Side-chain substitutions in an antibody Fv directed at an actinomycete heme-binding protein

The site considered here, on a heme-binding protein from Actinomycetes, poses a problem of mixed chemistry. A helix rich in carboxylates runs into a hydrophobic loop, and arginines lie nearby. A binder must cover the nonpolar surface while accommodating charges of both signs, which are costly to remove from water without a partner.

Target sequence: MLTMAGLKRPDYLWISILIDVAKAEARDLGVALSFAVVDADAHLLYFERQPEAPLFSCALSQDKAFTAARTGRSTADWSDLLEDCLVLPGDATTVERFLPLPGGEPIALSGRTMGALGVAGGTSRQDAAVALSAVSSLKVLDDGA

Starting antibody Fv: VH: QVQLKQSDAELVKPGASVKISCKASGYNSTDKKMHWVKQKPEQGLDWIGYIYPAKGKIKYNEKFKDKVTLTADKSSSTASMHLNSLTSEDSAVYFCKRVFKMREYWGQGTTLTVSS VL: DILMTQSHKFMSTSVGDRVSITCKASQDVLVFFAWYQQKPGRSPKVLIYSVKRRQTGVPDRFTGSGSGTDFTLTISNVQSEDLTDYFCQQNFFEPRTFGVGTKLELK

Predicted starting complex, target first:
């Protein structure tokens, strides 16, 4: 929704919009969460722990974002994907920072890979819903341009 | 036991269309992805895409998206690949494959020859 | 697309030998890596998945090793039935991609 007329530089405008939507969804669910955004190479671009989010959510949100960015896939889908890829779950866990838990969503806007969002601190269902809602809403706003 | 049986070899003219089928039998379930792979001599294997009937999902390798249409019929346990506007570059052996319980099952292959 | 490079299209060996076939991925594919065997006129068969796991029914003379971008299939005590084609595959990135293969021939 928000377009900043006259601004031509913010690689971070999409992050701001994404996080505002994610916070609104977290508020609607009544949960405090951590949010991590990484770029296409999985380098951290943004991190925020809401004041009441559990401390363990800091690392989990970042690992979910990392995993979604590196794989190009939602972390909610990994149990079916591992079998289809002939990868045993035990072997997948030996990969540093690979976290196949719901709450990680890849981000692509106008066909460009931007990175991924990771959400942690709620239930798996809440983390997944917030992450998917935020990325989906950002895509709708981008497509409307 | 678990088997993927593909339709017979096809000889077709340029510009035509063809449908290659892959019927699953044994303990196969339609809730698994069915993948398609193209093999040309000397050029190796190209992944074409998959169809995932249980999730209503189809994914195409970008290089094949305008050439190929994937479908599935759950009642007959048959997945099909439709190739359009055939050229000599489409001459190849085409395989279906799926993973079930950490094992990979392949059809026997369908040889498509496009000849003028 | 991720390029899977097998440096040798042909390798010569003798029955009883030990041979190693290599494959290099253009990017890190983690553990999402497999080795295939294909005999003439037949469909491909997975030998090794998850880098080092032998598929059921595959003899223990076949071993997989490597990590990240560099992978090796080793065949100890080569048998006459092993003189065929081998290729690697990654399925971490879409599209899934294959090496063009290495043909193992009798010296």
């Amino acid at each position: 929704m928000l377009t900043m007329a006259g601004l031509k530089r913010p690689d971070y405008l999409w992050i701001s919009i994404l996080i505002d939507v994610a916070k609104a969804e977290a508020r609607d669910l009544g949960v405090a969460l951590s949010f991590a955004v990484v770029d296409a190479d999985a380098h951290l671009l943004y991190f925020e722990r809401q004041p009441e989010a559990p401390l363990f959510s800091c690392a989990l949100s970042q690992d979910k974002a990392f995993t979604a960015a590196r794989t190009g896939r939602s972390t909610a889908d990994w149990s079916d994907l591992l079998e289809d890829c002939l990868v045993l779950p035990g072997d997948a866990t030996t990969v540093e920072r690979f976290l196949p838990l719901p709450g990680g969503e890849p981000i692509a806007l106008s066909g460009r890979t931007m990175g991924a969002l990771g959400v942690a601190g709620g239930t798996s269902r809440q983390d997944a819903a917030v992450a998917l809602s935020a990325v989906s809403s950002l895509k709708v706003l981008d497509d409307g341009a | 036991q678990v088997q993927l049986k593909q339709s017979d070899a096809e000889l077709v003219k340029p510009g035509a269309s063809v449908k290659i089928s892959c019927k699953a039998s044994g303990y196969n379930s339609t809730d698994k992805k069915m993948h398609w792979v193209k093999q040309k001599p000397e050029q190796g294997l190209d992944w074409i895409g998959y169809i995932y009937p249980a999730k209503g999902k189809i994914k195409y390798n970008e290089k094949f998206k305008d050439k190929v249409t994937l479908t599935a019929d759950k009642s007959s346990s048959t997945a099909s690949m439709h190739l359009n506007s055939l050229t000599s570059e489409d001459s190849a052996v085409y395989f279906c494959k799926r993973v079930f319980k950490m094992r990979e099952y392949w059809g026997q292959g369908t040889t498509l020859t496009v000849s003028s | 697309d991720i390029l899977m490079t097998q440096s040798h299209k042909f390798m010569s060996t003798s029955v009883g030998d030990r041979v190693s076939i290599t494959c290099k991925a253009s990017q890190d594919v983690l553990v999402f890596f497999a080795w295939y065997q294909q005999k003439p006129g037949r469909s491909p068969k997975v030998l090794i998945y998850s880098v080092k796991r032998r598929q059921t029914g595959v003899p223990d003379r076949f071993t997989g090793s490597g990590s990240g971008t560099d992978f090796t299939l080793t065949i100890s005590n080569v048998q006459s039935e092993d003189l065929t084609d081998y290729f690697c595959q990654q399925n971490f990135f879409e599209p899934r991609t294959f090496g063009v293969g290495t043909k193992l021939e009798l010296k």

All structures and effects described here come from structure prediction, and no binding was measured. The prefixes H: and L: mark the binder's heavy and light chains, and unprefixed residues belong to the target. Numbering is sequential along each chain rather than by an antibody convention. Each candidate is made from, and compared with, the best design so far.

1. Modeling suggests that, upon L:Asn91→Arg and L:Phe92→Tyr in CDR-L3, the binder retains about the same affinity. The arginine lies against Cys85 and hydrogen-bonds to its backbone, as the asparagine does. The tyrosine keeps the phenylalanine's contact with Thr71 but not that with Arg70, and L:Tyr49 loses touch with Leu88. The added polar groups find no new partner, and the starting design stays in place.

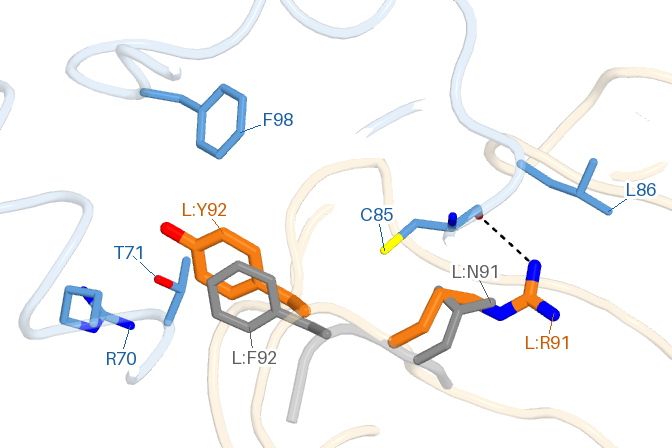
L:Asn91→Arg and L:Phe92→Tyr near Arg70, Thr71 and Cys85, with old side chains in gray, new ones in orange and target residues in blue. Here and below, any dashes link polar atoms that lie close in one sampled model; some don't hold up in repeat predictions, and the text doesn't count them.

2. The predicted effect of L:Phe32→Arg in CDR-L1 and L:Arg53→Asn in CDR-L2 is strongly detrimental. The complex can no longer be modeled with confidence, so only the original contacts offer clues. L:Phe32 sits among Trp78, Leu82, Cys85, Val87 and Phe98, a nonpolar setting ill suited to a charge, while L:Arg53 rests on Leu88 and forms a salt bridge with Asp91. Either loss could be responsible, and neither substitution is kept.

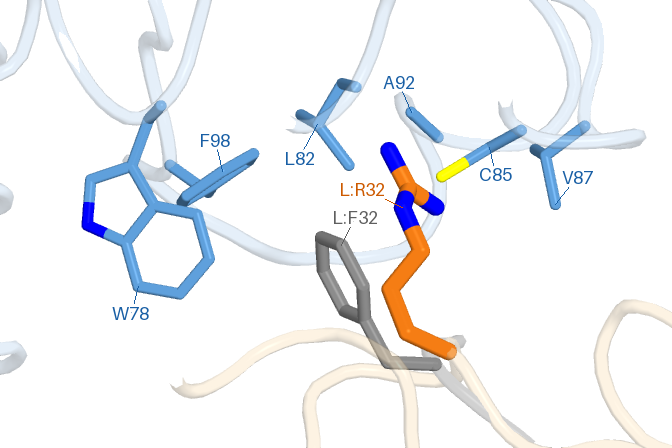
L:Phe32→Arg among Trp78, Leu82, Cys85, Val87 and Phe98.

3. With L:Asn91→Lys and L:Phe92→Met, predicted binding is better than that of the best design so far. The lysine stays against Cys85, though without the asparagine's hydrogen bond. The methionine preserves the packing on Arg70 and Thr71, and its backbone now hydrogen-bonds to Arg73. Elsewhere, H:Lys55 gains a salt bridge with Asp77, and L:Ser50 a backbone-to-backbone hydrogen bond with Leu86. Flexible side chains may let the loop settle more comfortably. Both substitutions are carried forward.

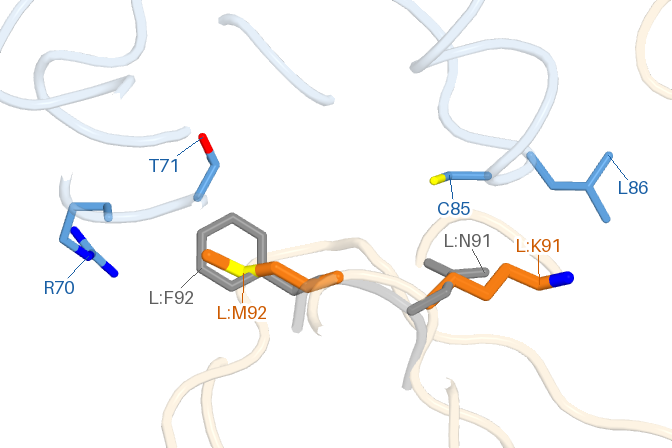
L:Asn91→Lys and L:Phe92→Met beside Arg70, Thr71, Cys85 and Leu86.

4. Modeling indicates that L:Tyr49→Trp in the framework and L:Lys52→Arg in CDR-L2 leave affinity essentially unchanged. The tryptophan covers Leu86 and Leu88, as the tyrosine does, and neither residue at L:52 engages the target steadily. H:Met102 gains a backbone hydrogen bond to Glu83 but leaves Leu88, while L:Val46 and L:Ser50 give up interactions with Leu86. The larger ring appears merely to redistribute contacts, and the pair is not adopted.

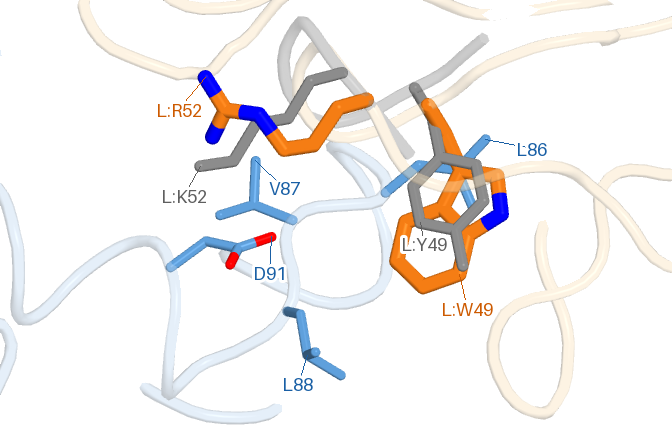
L:Tyr49→Trp and L:Lys52→Arg with Leu86, Val87, Leu88 and Asp91.

5. The computed effect of H:Glu104→Trp in CDR-H3 and L:Leu30→Ile in CDR-L1 is unfavorable. Both residues extend their reach: the tryptophan adds Asp84 to the existing contact with Leu86, and the isoleucine adds Phe98 to Arg70 and Val95. However, H:Val99 comes away from Leu86, and L:Val31 from Val95. The new shapes may displace neighbors that already fit well, although their separate effects are unknown. Both are discarded.

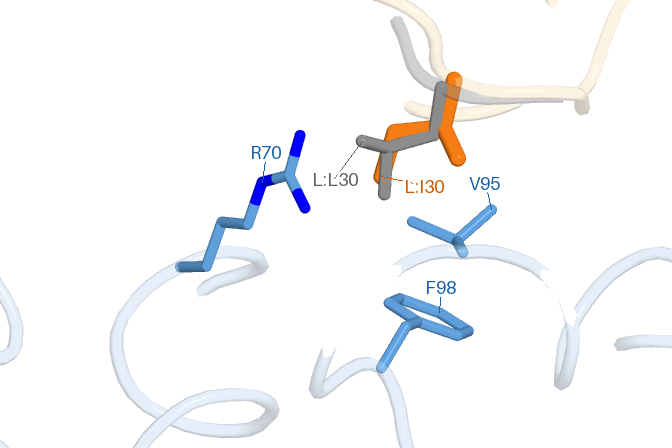
L:Leu30→Ile next to Arg70, Val95 and Phe98.

6. After L:Lys91→Leu, binding is expected to be on par with that of the best design so far. Leucine packs against Cys85 just as lysine does. This suggests that the position contributes through its hydrocarbon portion, and that the gain in candidate 3 does not depend on a positive charge here. The lysine remains.

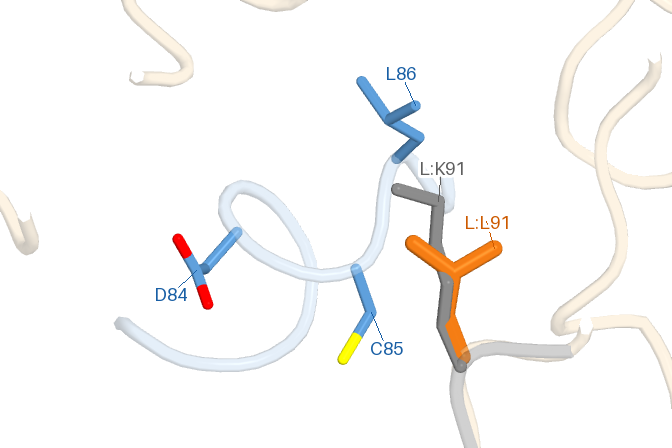
L:Lys91→Leu beside Asp84, Cys85 and Leu86.

7. Upon H:Tyr52→Phe in CDR-H2, the modeled binder retains its affinity. Removing the hydroxyl eliminates a hydrogen bond to Asp80, and the remaining ring has no stable contact with the target. That bond is evidently worth little, perhaps because water serves the carboxylate equally well. The tyrosine is kept.

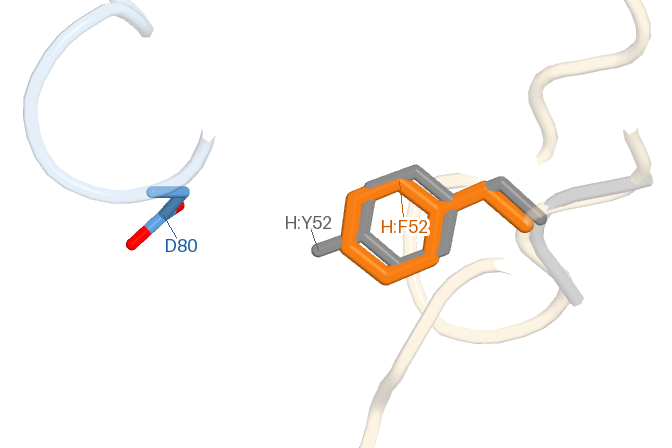
H:Tyr52→Phe near Asp80.

8. The predicted effect of L:Phe93→Gly in CDR-L3 is neutral. The phenylalanine only grazes Arg70, and the glycine is similarly marginal to Thr71 and Arg73. The backbone-to-backbone bond between L:Ser50 and Leu86 also lapses, without evident cost. A large ring on the fringe of the interface thus seems to contribute little, and the best design so far is unchanged.

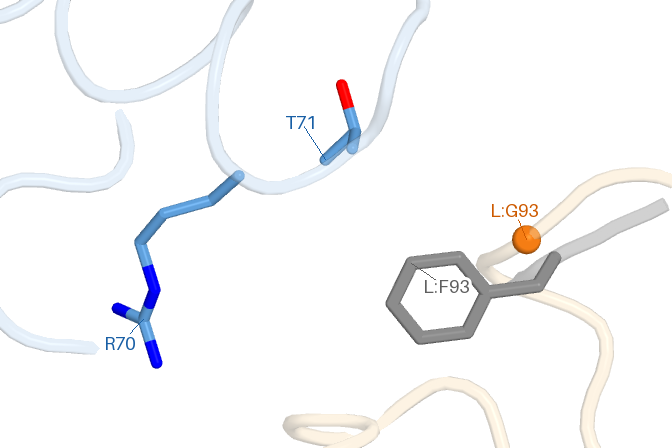
L:Phe93→Gly near Arg70 and Thr71.

9. With L:Ser50→Thr in CDR-L2 and L:Glu94→Asp in CDR-L3, computed binding roughly matches that of the best design so far. The threonine still hydrogen-bonds to the Leu86 backbone and touches Asp91, but lacks the serine's other hydrogen bonds, including those to Leu88 and Asp91. The shorter aspartate gives up packing on Arg73 while keeping the salt bridge. Preserving the hydroxyl and the negative charge may be sufficient. Neither substitution is taken up.

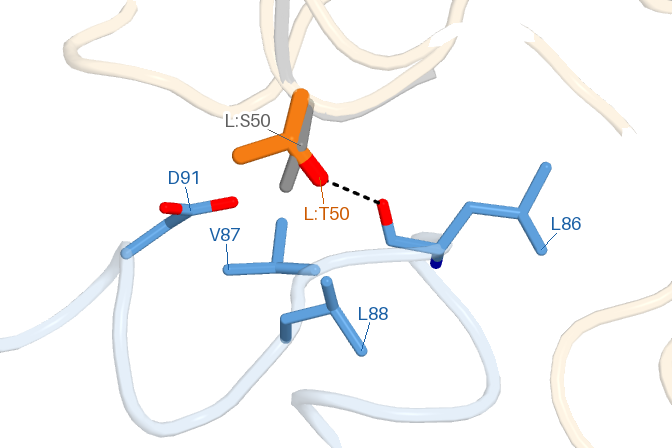
L:Ser50→Thr alongside Leu86, Val87, Leu88 and Asp91.

10. Modeling suggests that, upon H:Lys33→Pro in CDR-H1, the binder gains substantially in affinity. The lysine forms a salt bridge with Asp84, but also holds its charge close to that of Arg73. Proline removes both interactions and still packs on Asp84. H:Tyr50 and H:Tyr52 now lie against Leu81, and H:Lys55 against Asp80. The H:Tyr52–Asp80 hydrogen bond, the H:Lys55–Asp77 salt bridge and the L:Phe32–Cys85 contact are lost. Relief of repulsion and a closer fit to the helix probably outweigh these losses, and proline may also stiffen the loop. This becomes the best design so far.

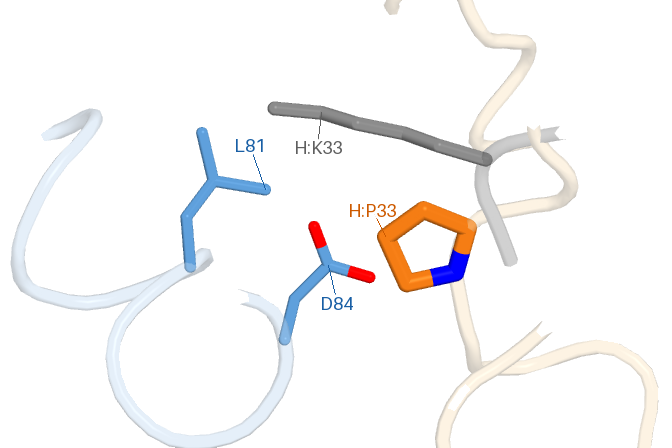
H:Lys33→Pro with Leu81 and Asp84.

11. The modeled effect of H:Tyr50→Leu in CDR-H2 and L:Tyr49→Lys in the framework is detrimental. The lysine maintains contact with Leu86, but the leucine fails to reach Leu81. H:Tyr52 also leaves Leu81, H:Lys55 stops packing on Asp80, and H:Lys57 loses its salt bridge to that residue. H:Lys59 comes near the like charge of Arg73, while L:Phe32 regains Cys85. The pattern points to a loosened CDR-H2, though the light-chain substitution may contribute. Both tyrosines stay.

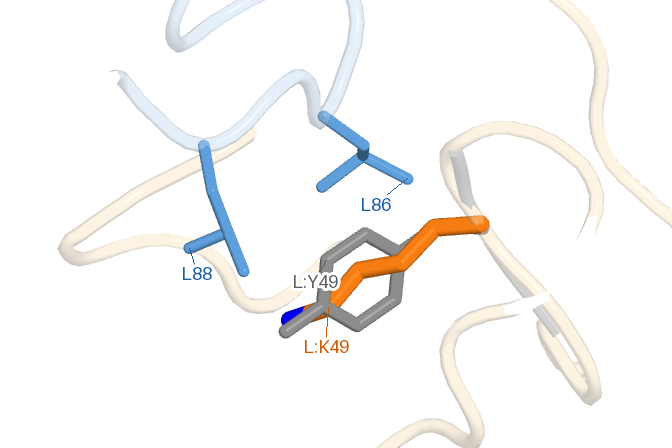
L:Tyr49→Lys near Leu86 and Leu88.

12. After H:Tyr50→Ser alone, predicted binding is worse than that of the best design so far. Contact with Leu81 disappears, together with the salt bridges from H:Lys57 to Asp80 and from H:Lys59 to Asp77, and the return of L:Phe32 to Cys85 does not compensate. Since neither serine nor leucine reaches Leu81, the aromatic ring probably both covers that residue and helps position the neighboring lysines. The serine is rejected.

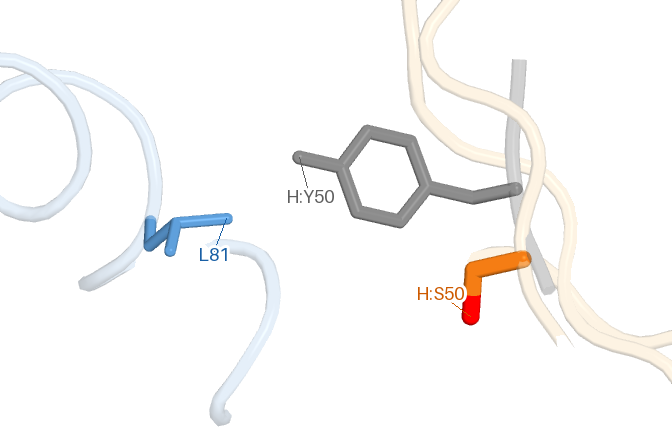
H:Tyr50→Ser opposite Leu81.

13. Modeling indicates that, upon H:Lys55→Asn and L:Met92→Phe, the binder loses much of its affinity. Asparagine replaces neither the lysine's packing on Asp80 nor its salt bridge, and H:Lys57 and H:Lys59 also disengage from their aspartates. The restored phenylalanine keeps the methionine's contacts with Thr71 and Trp78 and adds Phe98, while L:Phe32 again meets Cys85. However, the backbone hydrogen bonds from L:91 and L:92 to Arg73 both vanish. Weaker charge pairing and a shifted CDR-L3 are each plausible causes, and the pair is set aside.

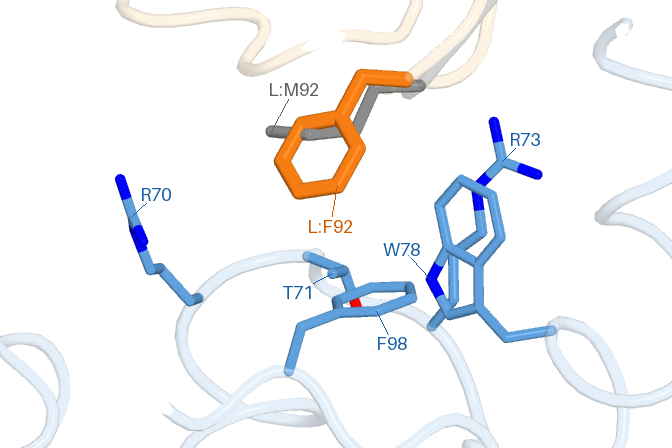
L:Met92→Phe among Arg70, Thr71, Arg73, Trp78 and Phe98.

14. The predicted effect of H:Lys101→Phe in CDR-H3 and L:Leu30→Tyr in CDR-L1 is severely detrimental, and no reliable bound arrangement emerges. Beforehand, H:Lys101 hydrogen-bonds to Glu83 through its backbone, and L:Leu30 lies against Arg70 and Val95. A tyrosine might crowd the latter site, or a positive charge might be missed near the acidic helix, but the contacts cannot settle the matter. Neither substitution is retained.

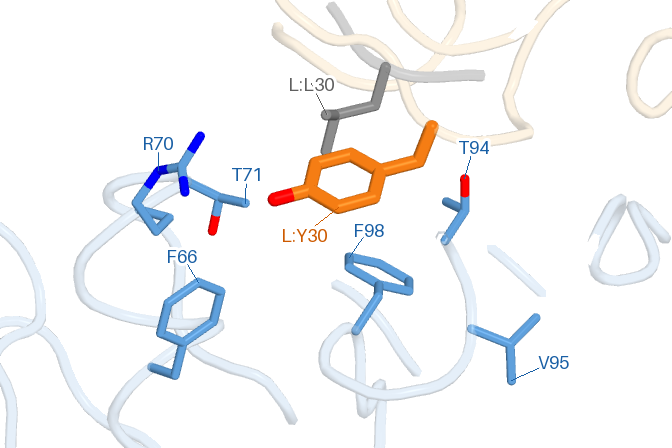
L:Leu30→Tyr with Phe66, Arg70, Thr71, Thr94, Val95 and Phe98.

The best design overall is candidate 10, which carries H:Lys33→Pro, L:Asn91→Lys and L:Phe92→Met. Its interface is modeled with confidence, and it is predicted to bind far better than the starting Fv.

Final sequence: VH: QVQLKQSDAELVKPGASVKISCKASGYNSTDKPMHWVKQKPEQGLDWIGYIYPAKGKIKYNEKFKDKVTLTADKSSSTASMHLNSLTSEDSAVYFCKRVFKMREYWGQGTTLTVSS VL: DILMTQSHKFMSTSVGDRVSITCKASQDVLVFFAWYQQKPGRSPKVLIYSVKRRQTGVPDRFTGSGSGTDFTLTISNVQSEDLTDYFCQQKMFEPRTFGVGTKLELK

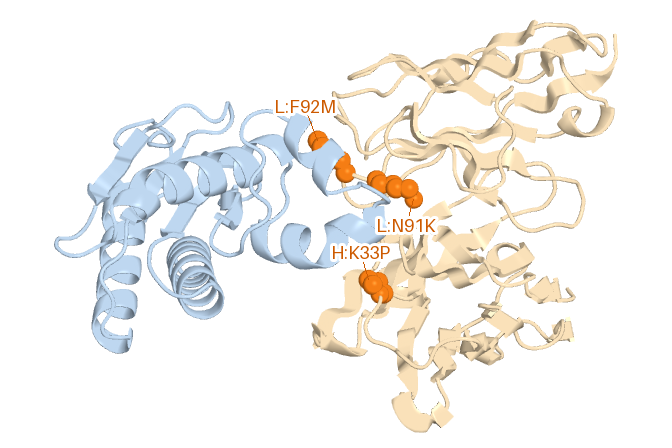
The final complex, with the target in pale blue, the binder in pale orange and the side chains that differ from the start as orange spheres.

Along the acidic helix, the predictions favor positive side chains: H:Lys55, H:Lys57 and H:Lys59 face Asp77 and Asp80, H:Lys32 pairs with Glu83, and L:Arg96 joins H:His35 at Asp84. Position H:33 does better with a compact, uncharged proline than with a lysine close to Arg73, and H:50 appears to need a large ring to reach Leu81.

On the nonpolar surface, the favored design places L:Phe32 against Trp78, Leu82, Val87 and Phe98, H:Met102 along Leu86 to Leu88, and aliphatic L:Leu30 and L:Val31 at Val95. Arg73 is met by an acid at L:94 and by the backbone of CDR-L3, with a flexible methionine at L:92 and lysine or leucine at L:91. Asp91 is met by L:Arg53 and a small hydroxyl side chain at L:50.

The predictions weigh against shrinking H:Tyr50. Less certainly, since these were tested only in pairs, they discourage a charge at L:32, removal of the charges at H:55 or L:53, and bulky aromatics at L:30, H:101 or H:104. They favor preserving close packing and avoiding like-charge encounters, even at the cost of an individual hydrogen bond or salt bridge.